# Editing a nanobody against a Paenibacillus YolD-like protein

The target, a YolD-like family protein from Paenibacillus or possibly one domain of it: MLTPTAKANIEHMAEWDQVTVGGYVVGENIRFEVNRTDKIFTVKMFDRLVLLNEDSFLTAAEVIKYIDRS

The starting binder, a nanobody (VHH) of 121 residues: QVQLQESGGGVVGPGGSLRLACAFSGREFSIIRMAWFRQTPGEERDFVAAINGRGGSTSYGDFVEGRFTITRDNAKNTVNLQMNFLKPEDTADYYCAAQIQTGEYRLKPYWGQGTQVTVSS

Modelled complex:
Amino acid sequence: MLTPTAKANIEHMAEWDQVTVGGYVVGENIRFEVNRTDKIFTVKMFDRLVLLNEDSFLTAAEVIKYIDRS
Amino acid sequence: QVQLQESGGGVVGPGGSLRLACAFSGREFSIIRMAWFRQTPGEERDFVAAINGRGGSTSYGDFVEGRFTITRDNAKNTVNLQMNFLKPEDTADYYCAAQIQTGEYRLKPYWGQGTQVTVSS
């Protein structure tokens, strides 16, 4: 679930930043790694150590929308 | 404390090759994601190549077109960029970067000083 802090971190990502969302507590298996590279956001969705999905977006708003609906 | 030192830049003719090196000082190099970026005056930095820690998976900018290879040597704490078939448009300042944890859920790039590559036509 996206917190206000996580949204702000994503919105303020600079080139080659990484932000992690989710997986904050034991039992929270789903987490997202957001990387900003070459002005594109790549979002990886993990269940623990297993990569479930990887998608790319042009804007932070799209990233937030993707994570919020997952 | 993280420090990065690039080397291997120089002047080469079109079609030539250069091998850049980046020496990393700091803890836990083997799990740190490393990259090369390049920049010409007045432009934003362009992504060249990245290499993950652990399994060492790589990614490249579209303009590389198979001409460059990024590798890492975890025993020496170094990352290399092998640059082949160089073109005049590859002329730039090349920066090594390390993705360093700066908060519980954030990594940010720590940049080297750069090494100049000049491809004269």
């Amino acid at each position: 679930m996206l917190t206000p802090t996580a949204k702000a971190n994503i919105e303020h990502m600079a080139e080659w930043d990484q932000v992690t969302v989710g997986g904050y507590v034991v039992g929270e298996n789903i987490r997202f790694e957001v990387n900003r590279t070459d002005k594109i956001f790549t979002v990886k969705m993990f269940d623990r150590l297993v990569l479930l999905n990887e998608d790319s977006f042009l804007t932070a708003a799209e990233v937030i929308k993707y994570i919020d609906r997952s | 404390q993280v420090q990065l030192q690039e080397s291997g830049g120089g002047v080469v003719g079109p079609g030539g090759s250069l091998r850049l090196a980046c020496a990393f000082s700091g803890r836990e190099f083997s799990i740190i994601r490393m990259a090369w970026f390049r920049q010409t005056p007045g432009e934003e930095r362009d992504f060249v190549a990245a290499i993950n820690g652990r399994g060492g998976s790589t990614s490249y900018g579209d303009f590389v077109e198979g001409r460059f290879t990024i590798t890492r040597d975890n025993a020496k704490n170094t990352v290399n960029l092998q640059m082949n078939f160089l073109k005049p448009e590859d002329t730039a300042d090349y920066y090594c970067a390390a993705q360093i944890q700066t908060g519980e859920y954030r990594l940010k790039p720590y940049w080297g000083q750069g090494t100049q590559v000049t491809v004269s036509s």

Residues are numbered sequentially along each chain, without an antibody numbering scheme. All structures and outcomes here were computed predictions, and none was measured in a laboratory.

## The site

The nanobody bound, in the model, along a target strand running from W16 to T20, and also reached helix residue N9, strand residues N35 and T37, and nearby loops. The target's W16 lay among binder residues R33 and A35 of CDR1, F37 of the framework, and A97, Q99 and P109 of CDR3. Further along CDR3, Y105 and L107 paired their backbones with the target's T20 and Q18, while R106 and K108 formed salt bridges with its D17. In the framework, F47 rested against the target's T37 and D38, and E44 paired with its K39.

Each mutant was compared with the parent sequence, meaning the best design up to that point. All edits were made in the binder.

## Q99R

Q99R left predicted binding about the same. The original CDR3 glutamine lay against the target's W16 and hydrogen-bonded to its backbone. Arginine did likewise and extended its hydrogen bonding to the target's N35 and the backbone of D17, while binder E44 settled against target K39. These additions brought no clear benefit, perhaps because burying a charged group carries a cost. The parent sequence was retained.

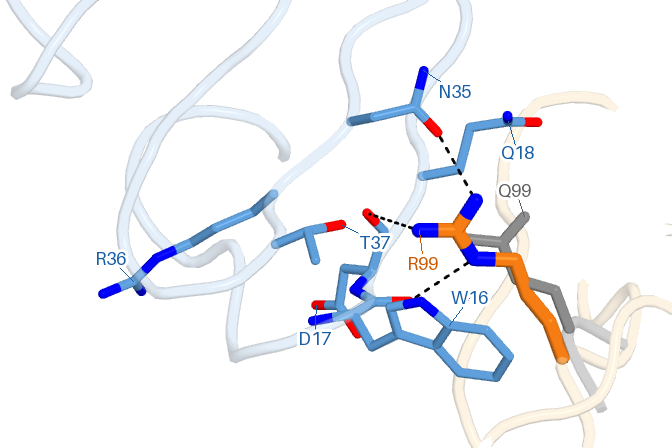
Q99R near target W16, D17 and N35, with the old side chain in gray, the new one in orange and target residues in blue. Each close-up shows one of several predicted models, with close polar atoms joined by dashes; some don't hold up in repeat predictions, and the text doesn't count them.

## M34I+A35L+R106K

M34I+A35L+R106K was a far poorer predicted binder and was discarded. The model could not place it reliably on the target. In the parent sequence, M34 had only grazed the target's W16, A35 had sat against it, and R106 had contacted target N9 and D17. Leucine may have crowded the tryptophan, or the shorter lysine may have reached less well, but the edits could not be judged separately.

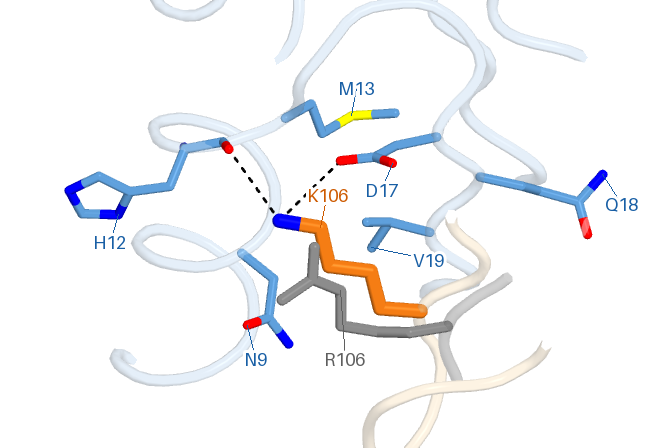
R106K with the surrounding target residues, including N9, H12 and D17.

## A97I+A98V+Q99N

A97I+A98V+Q99N was predicted to diminish binding greatly, so the parent sequence stayed. No dependable complex emerged. These consecutive CDR3 residues had all been near the target's W16, although A98 hardly touched it. Branched side chains in place of the alanines could have overfilled the space, and asparagine, one carbon shorter than glutamine, could have fallen short of the W16 backbone.

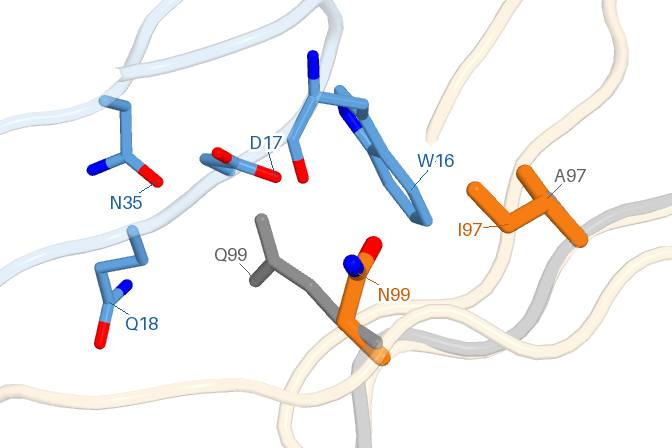
Q99N and A97I near target W16, D17 and N35, with the mutant laid onto the parent sequence's pose.

## R33F+K108M

With R33F+K108M, the nanobody became a much poorer predicted binder, and neither edit was kept. Its position on the target was uncertain. R33 had lain against the target's W16 and hydrogen-bonded to N35, and K108 had paired with the target's D17. Phenylalanine and methionine offer hydrophobic surface but cannot reproduce those polar interactions, which may explain the loss.

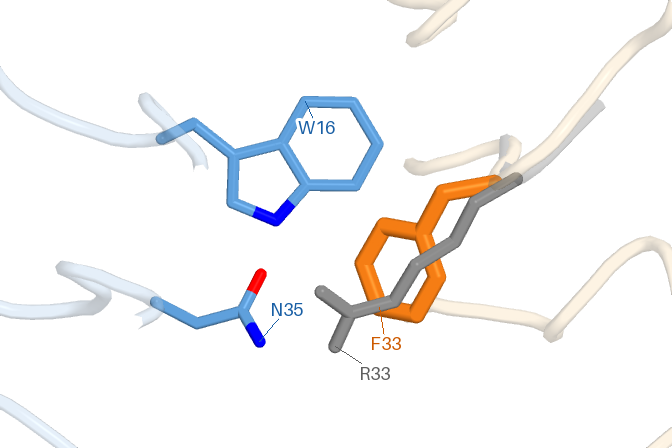
R33F near target W16 and N35, with the mutant laid onto the parent sequence's pose.

## A97T

A97T alone was predicted to diminish binding severely and was dropped. The alanine's methyl group had rested against the target's W16, whereas the threonine mutant had no trustworthy binding arrangement. Threonine adds both a branch and a hydroxyl group, so the result suggested a snug, nonpolar space with little room for either. Crowding here would also fit the earlier mutant containing A97I.

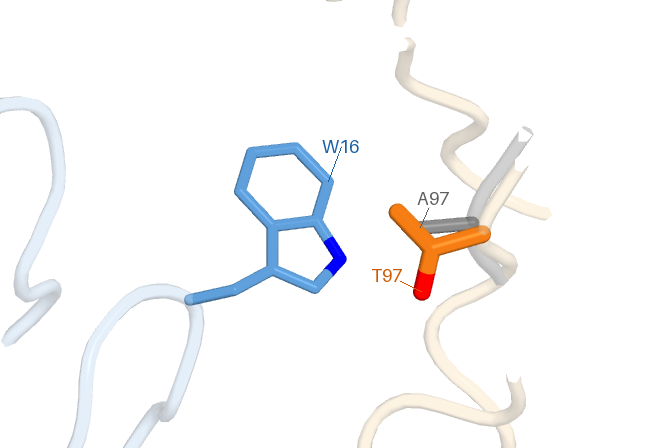
A97T beside target W16.

## Y105G

Y105G made a better predicted binder and became the parent sequence. The CDR3 tyrosine had lain against the target's T20 and Y24 while forming a backbone-to-backbone hydrogen bond with T20. Glycine gave up the side-chain packing but preserved that bond.

The contacts alone did not explain the gain. One possibility was that glycine, which can adopt backbone angles unfavorable to other residues, let the loop follow the target strand with less strain.

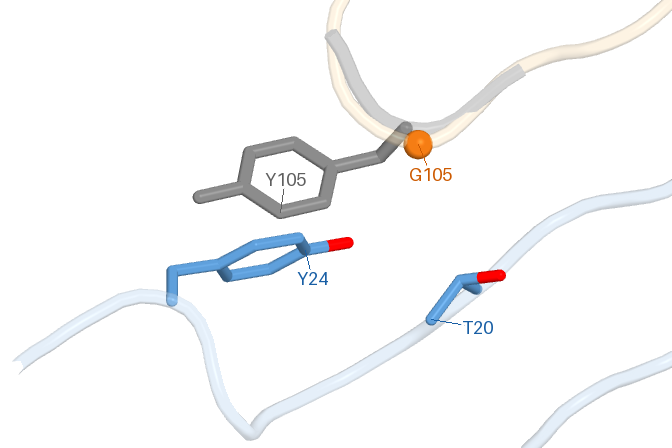
Y105G near target T20 and Y24.

## E104D

Predicted binding was diminished by E104D, and the parent sequence was kept. The CDR3 glutamate had rested on the target's Y24, but aspartate made no lasting contact with the target. Binder K108 packed more closely against target D17 without making up the difference. Because both acids carry the same charge, the extra reach of glutamate probably mattered.

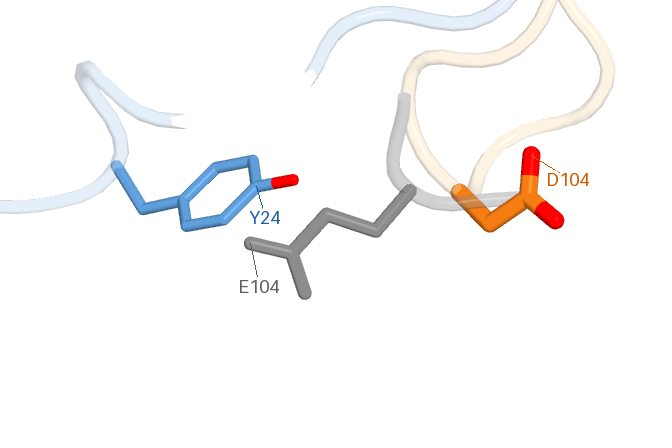
E104D near target Y24.

## A97I+L107D

A97I+L107D yielded a far poorer predicted binder and was set aside. The model found no convincing way to dock it. A97 had contacted the target's W16, and L107 had both packed against the target's Q18 and paired with its backbone. Aspartate would replace a hydrophobic surface with a negative charge near the target's acidic D17. However, enlarging position 97 could have been enough by itself, given the A97T result.

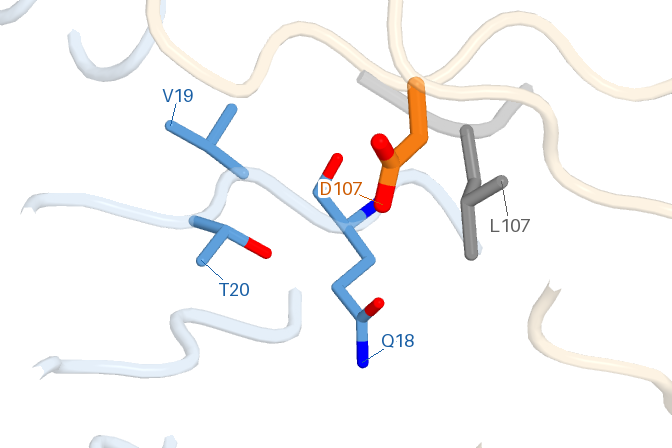
L107D near target Q18, V19 and T20.

## M34Y+A97F+Q99N

The mutant M34Y+A97F+Q99N was predicted to diminish binding sharply and was not carried forward. It too lacked a reliable bound structure. Aromatic rings replaced M34, at the fringe of the target's W16, and A97, directly against it, while Q99N shortened a hydrogen-bonding side chain. The outcome was consistent with limited room at position 97, although any of the edits could have contributed.

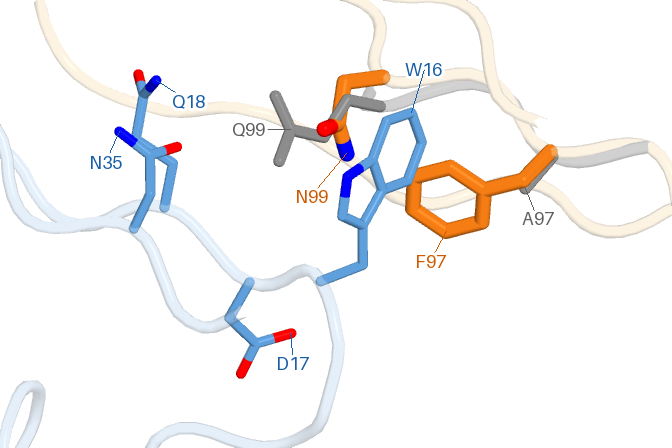
Q99N and A97F near target W16, D17 and N35, with the mutant laid onto the parent sequence's pose.

## N52E+K108R+P109A

N52E+K108R+P109A was predicted to boost binding, and all three edits entered the parent sequence. Position 52 in CDR2 had no stable target contact before or after. In CDR3, R108 maintained the salt bridge with the target's D17 and packed against it too. A109 touched the target's W16 as proline had, and its backbone now hydrogen-bonded to D17. In the framework, E44 and W111 gained packing against target K39 and E15, respectively.

Proline lacks a backbone NH, so alanine supplied a hydrogen-bond donor right beside the aspartate. That was a plausible source of the gain, as was arginine's broader charged group, but neither edit was tested alone.

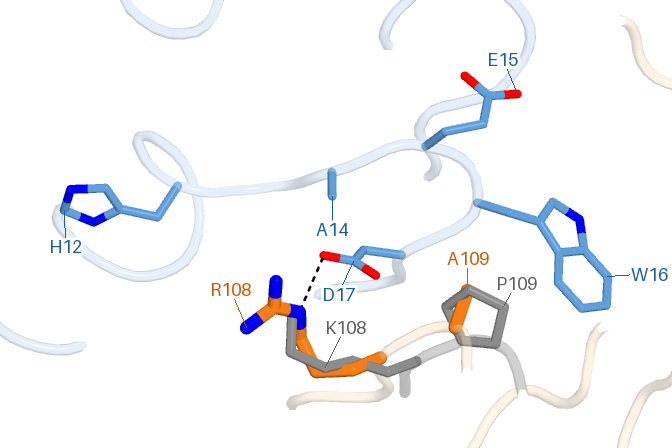
P109A and K108R near target H12, E15, W16 and D17.

## Q99R+R106L

Combining Q99R+R106L gave a better predicted binder, which took over as the parent sequence. R99 preserved the glutamine's packing and backbone hydrogen bond at the target's W16 and added a hydrogen bond to N35. By this stage R106 no longer had its salt bridge with target D17 and simply lay against N9, a role that leucine also filled.

Q99R alone had made little difference in the starting design. Leucine may have helped by removing an unpaired charge, or R99 may have suited the altered loop better. The comparison could not distinguish these explanations.

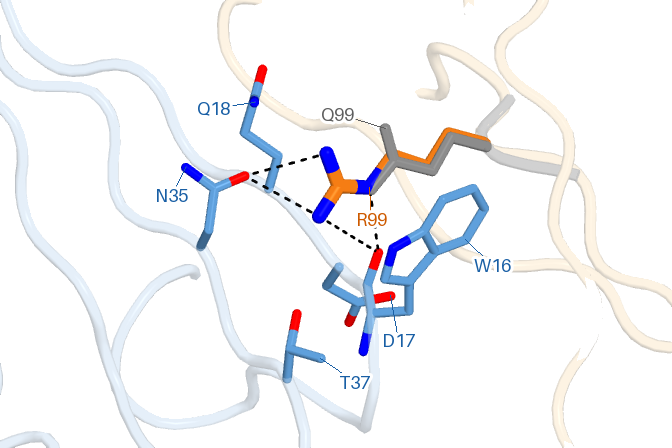
Q99R near target W16, D17, Q18 and N35.

## R33K+G105Y+A109G

R33K+G105Y+A109G was a poorer predicted binder, leaving the parent sequence in place. K33 still touched the target's W16. Y105 kept the backbone bond to target T20 and regained packing there, while G109 kept its bond to D17 but lost contact with W16. Elsewhere, binder F37 gained contact with target T37, and L106 came away from target N9.

The decline agreed with the earlier preference for glycine at 105, though losing the methyl group at 109 or changing R33 could also have mattered.

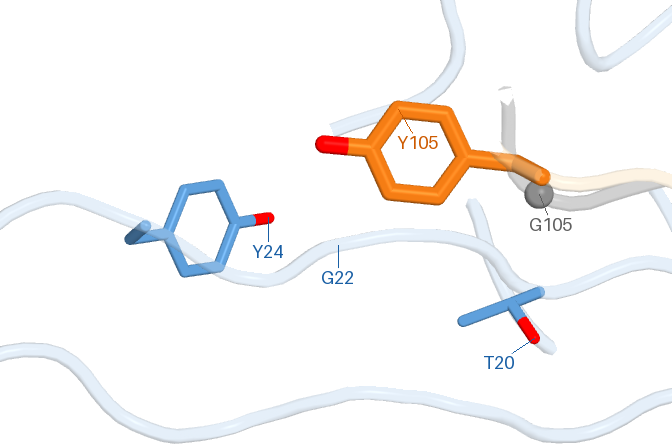
G105Y near target T20, G22 and Y24.

## A35S+A98V+R99L

A35S+A98V+R99L was predicted to diminish binding heavily and was rejected. The nanobody moved to a different pose. S35 left the target's W16 and only brushed E62, V98 had no persistent contact, and L99 lay against target I40, S56, F57 and L58. Leucine could not make the arginine's hydrogen bonds, and serine put a polar group where alanine had met the tryptophan. Either might have destabilized the original arrangement.

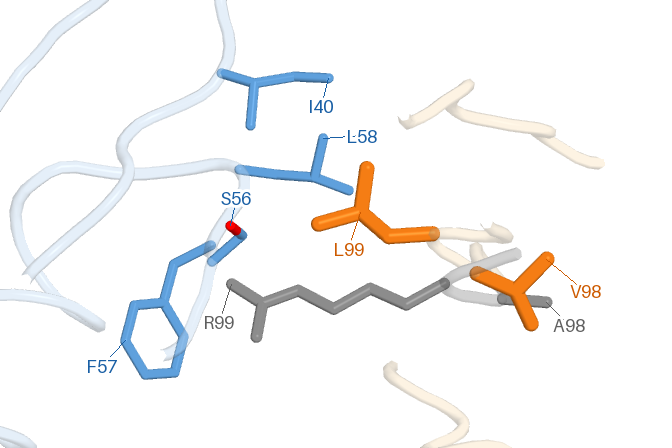
R99L and A98V with target I40, S56, F57 and L58, showing the old binder laid onto the new pose.

## E28G

E28G had essentially no effect on predicted binding and was not adopted. Neither glutamate nor glycine at this CDR1 position held a contact with the target, which probably explained why removing the side chain mattered so little.

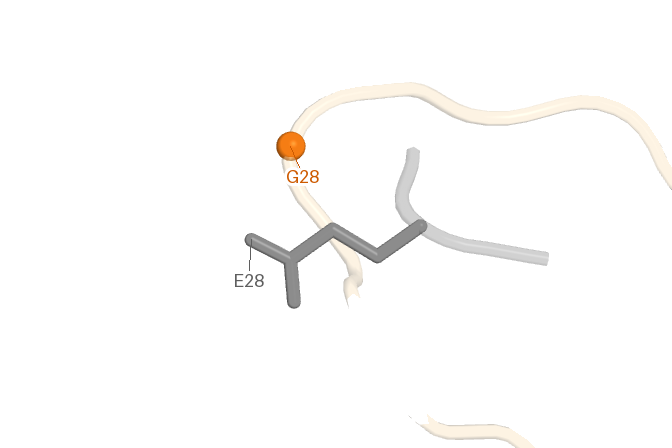
E28G, with the old binder laid onto the new pose and no target residue close enough to be drawn.

## R99Y

R99Y produced a much poorer predicted binder, so arginine remained. Tyrosine scarcely touched the target's W16 and lost the hydrogen bonds to its backbone and to N35. The disturbance spread: binder A35, F37 and E44 lost their packing on target W16, E15 and K39, respectively, and E44 approached the similarly charged D38. New contacts from binder E104 to target N9 and from L106 to D17 did not compensate. A rigid ring apparently fitted poorly where flexible glutamine or arginine had been accommodated.

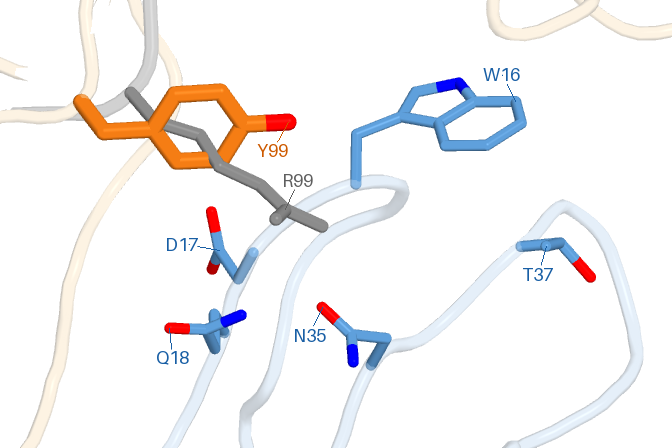
R99Y near target W16, D17, Q18 and N35.

## G55S+L107R

G55S+L107R was predicted to diminish binding, and the parent sequence stood. Position 55 in CDR2 stayed out of steady contact. R107 retained the leucine's backbone pairing and packing with the target's Q18 and added a hydrogen bond to it, and R99 also came against Q18. However, binder F37 and E44 lost their packing on target E15 and K39, and E44 replaced D46 as the binder acid close to target D38. The local gains may have been outweighed by poorer framework seating, although G55S could not be excluded as a cause.

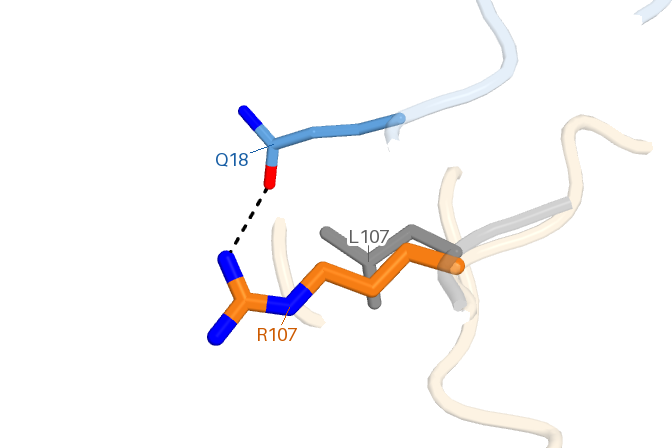
L107R beside target Q18.

## The resulting design

The best design came from the Q99R+R106L mutant and carried N52E+Q99R+Y105G+R106L+K108R+P109A relative to the start. It was a far better predicted binder than the starting nanobody, and its interface was modelled with confidence.

Its sequence: QVQLQESGGGVVGPGGSLRLACAFSGREFSIIRMAWFRQTPGEERDFVAAIEGRGGSTSYGDFVEGRFTITRDNAKNTVNLQMNFLKPEDTADYYCAARIQTGEGLLRAYWGQGTQVTVSS

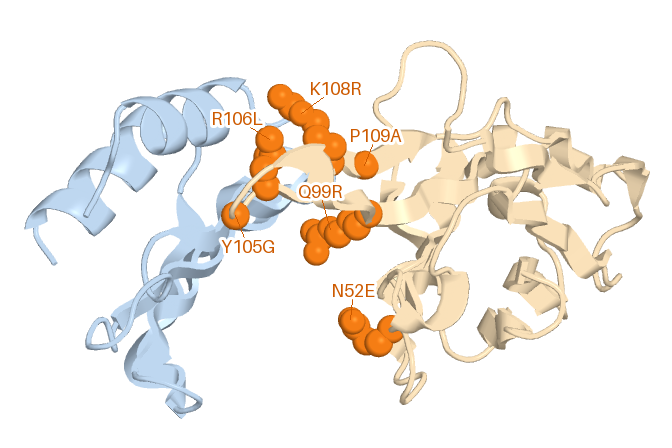
The whole final complex, with the target in pale blue, the binder in pale orange and side chains that differ from the start as orange spheres.

## What the target wanted from a binder

Above all, the predictions favored a close fit around the target's W16, provided by binder R33, A35, F37, A97, R99 and A109. Alanine suited position 97, where even threonine caused a large predicted loss. Position 99 suited a long, flexible hydrogen-bond donor such as arginine or glutamine, and tyrosine fared badly. Alanine at 35 also seemed safest, although its replacements came only in combinations.

Along the target strand, the predictions favored backbone pairing from binder G105 and L107 to target T20 and Q18, with glycine preferred over tyrosine at 105. The target's D17 was well served by a positive side chain at 108 and a free backbone NH at 109, and R108 also reached the backbone of target H12. Glutamate at 104 was long enough to meet target Y24, and leucine at 106 sufficed against N9.

The favored framework arrangement placed binder F37 and W111 against target E15, F47 against T37 and D38, and E44 against K39. Binder D46 remained near the like-charged target D38, a possible weakness that no edit tested. The predictions argued against crowding W16, stripping away the polar partners of the target strand, or adding local contacts at the expense of the framework's fit.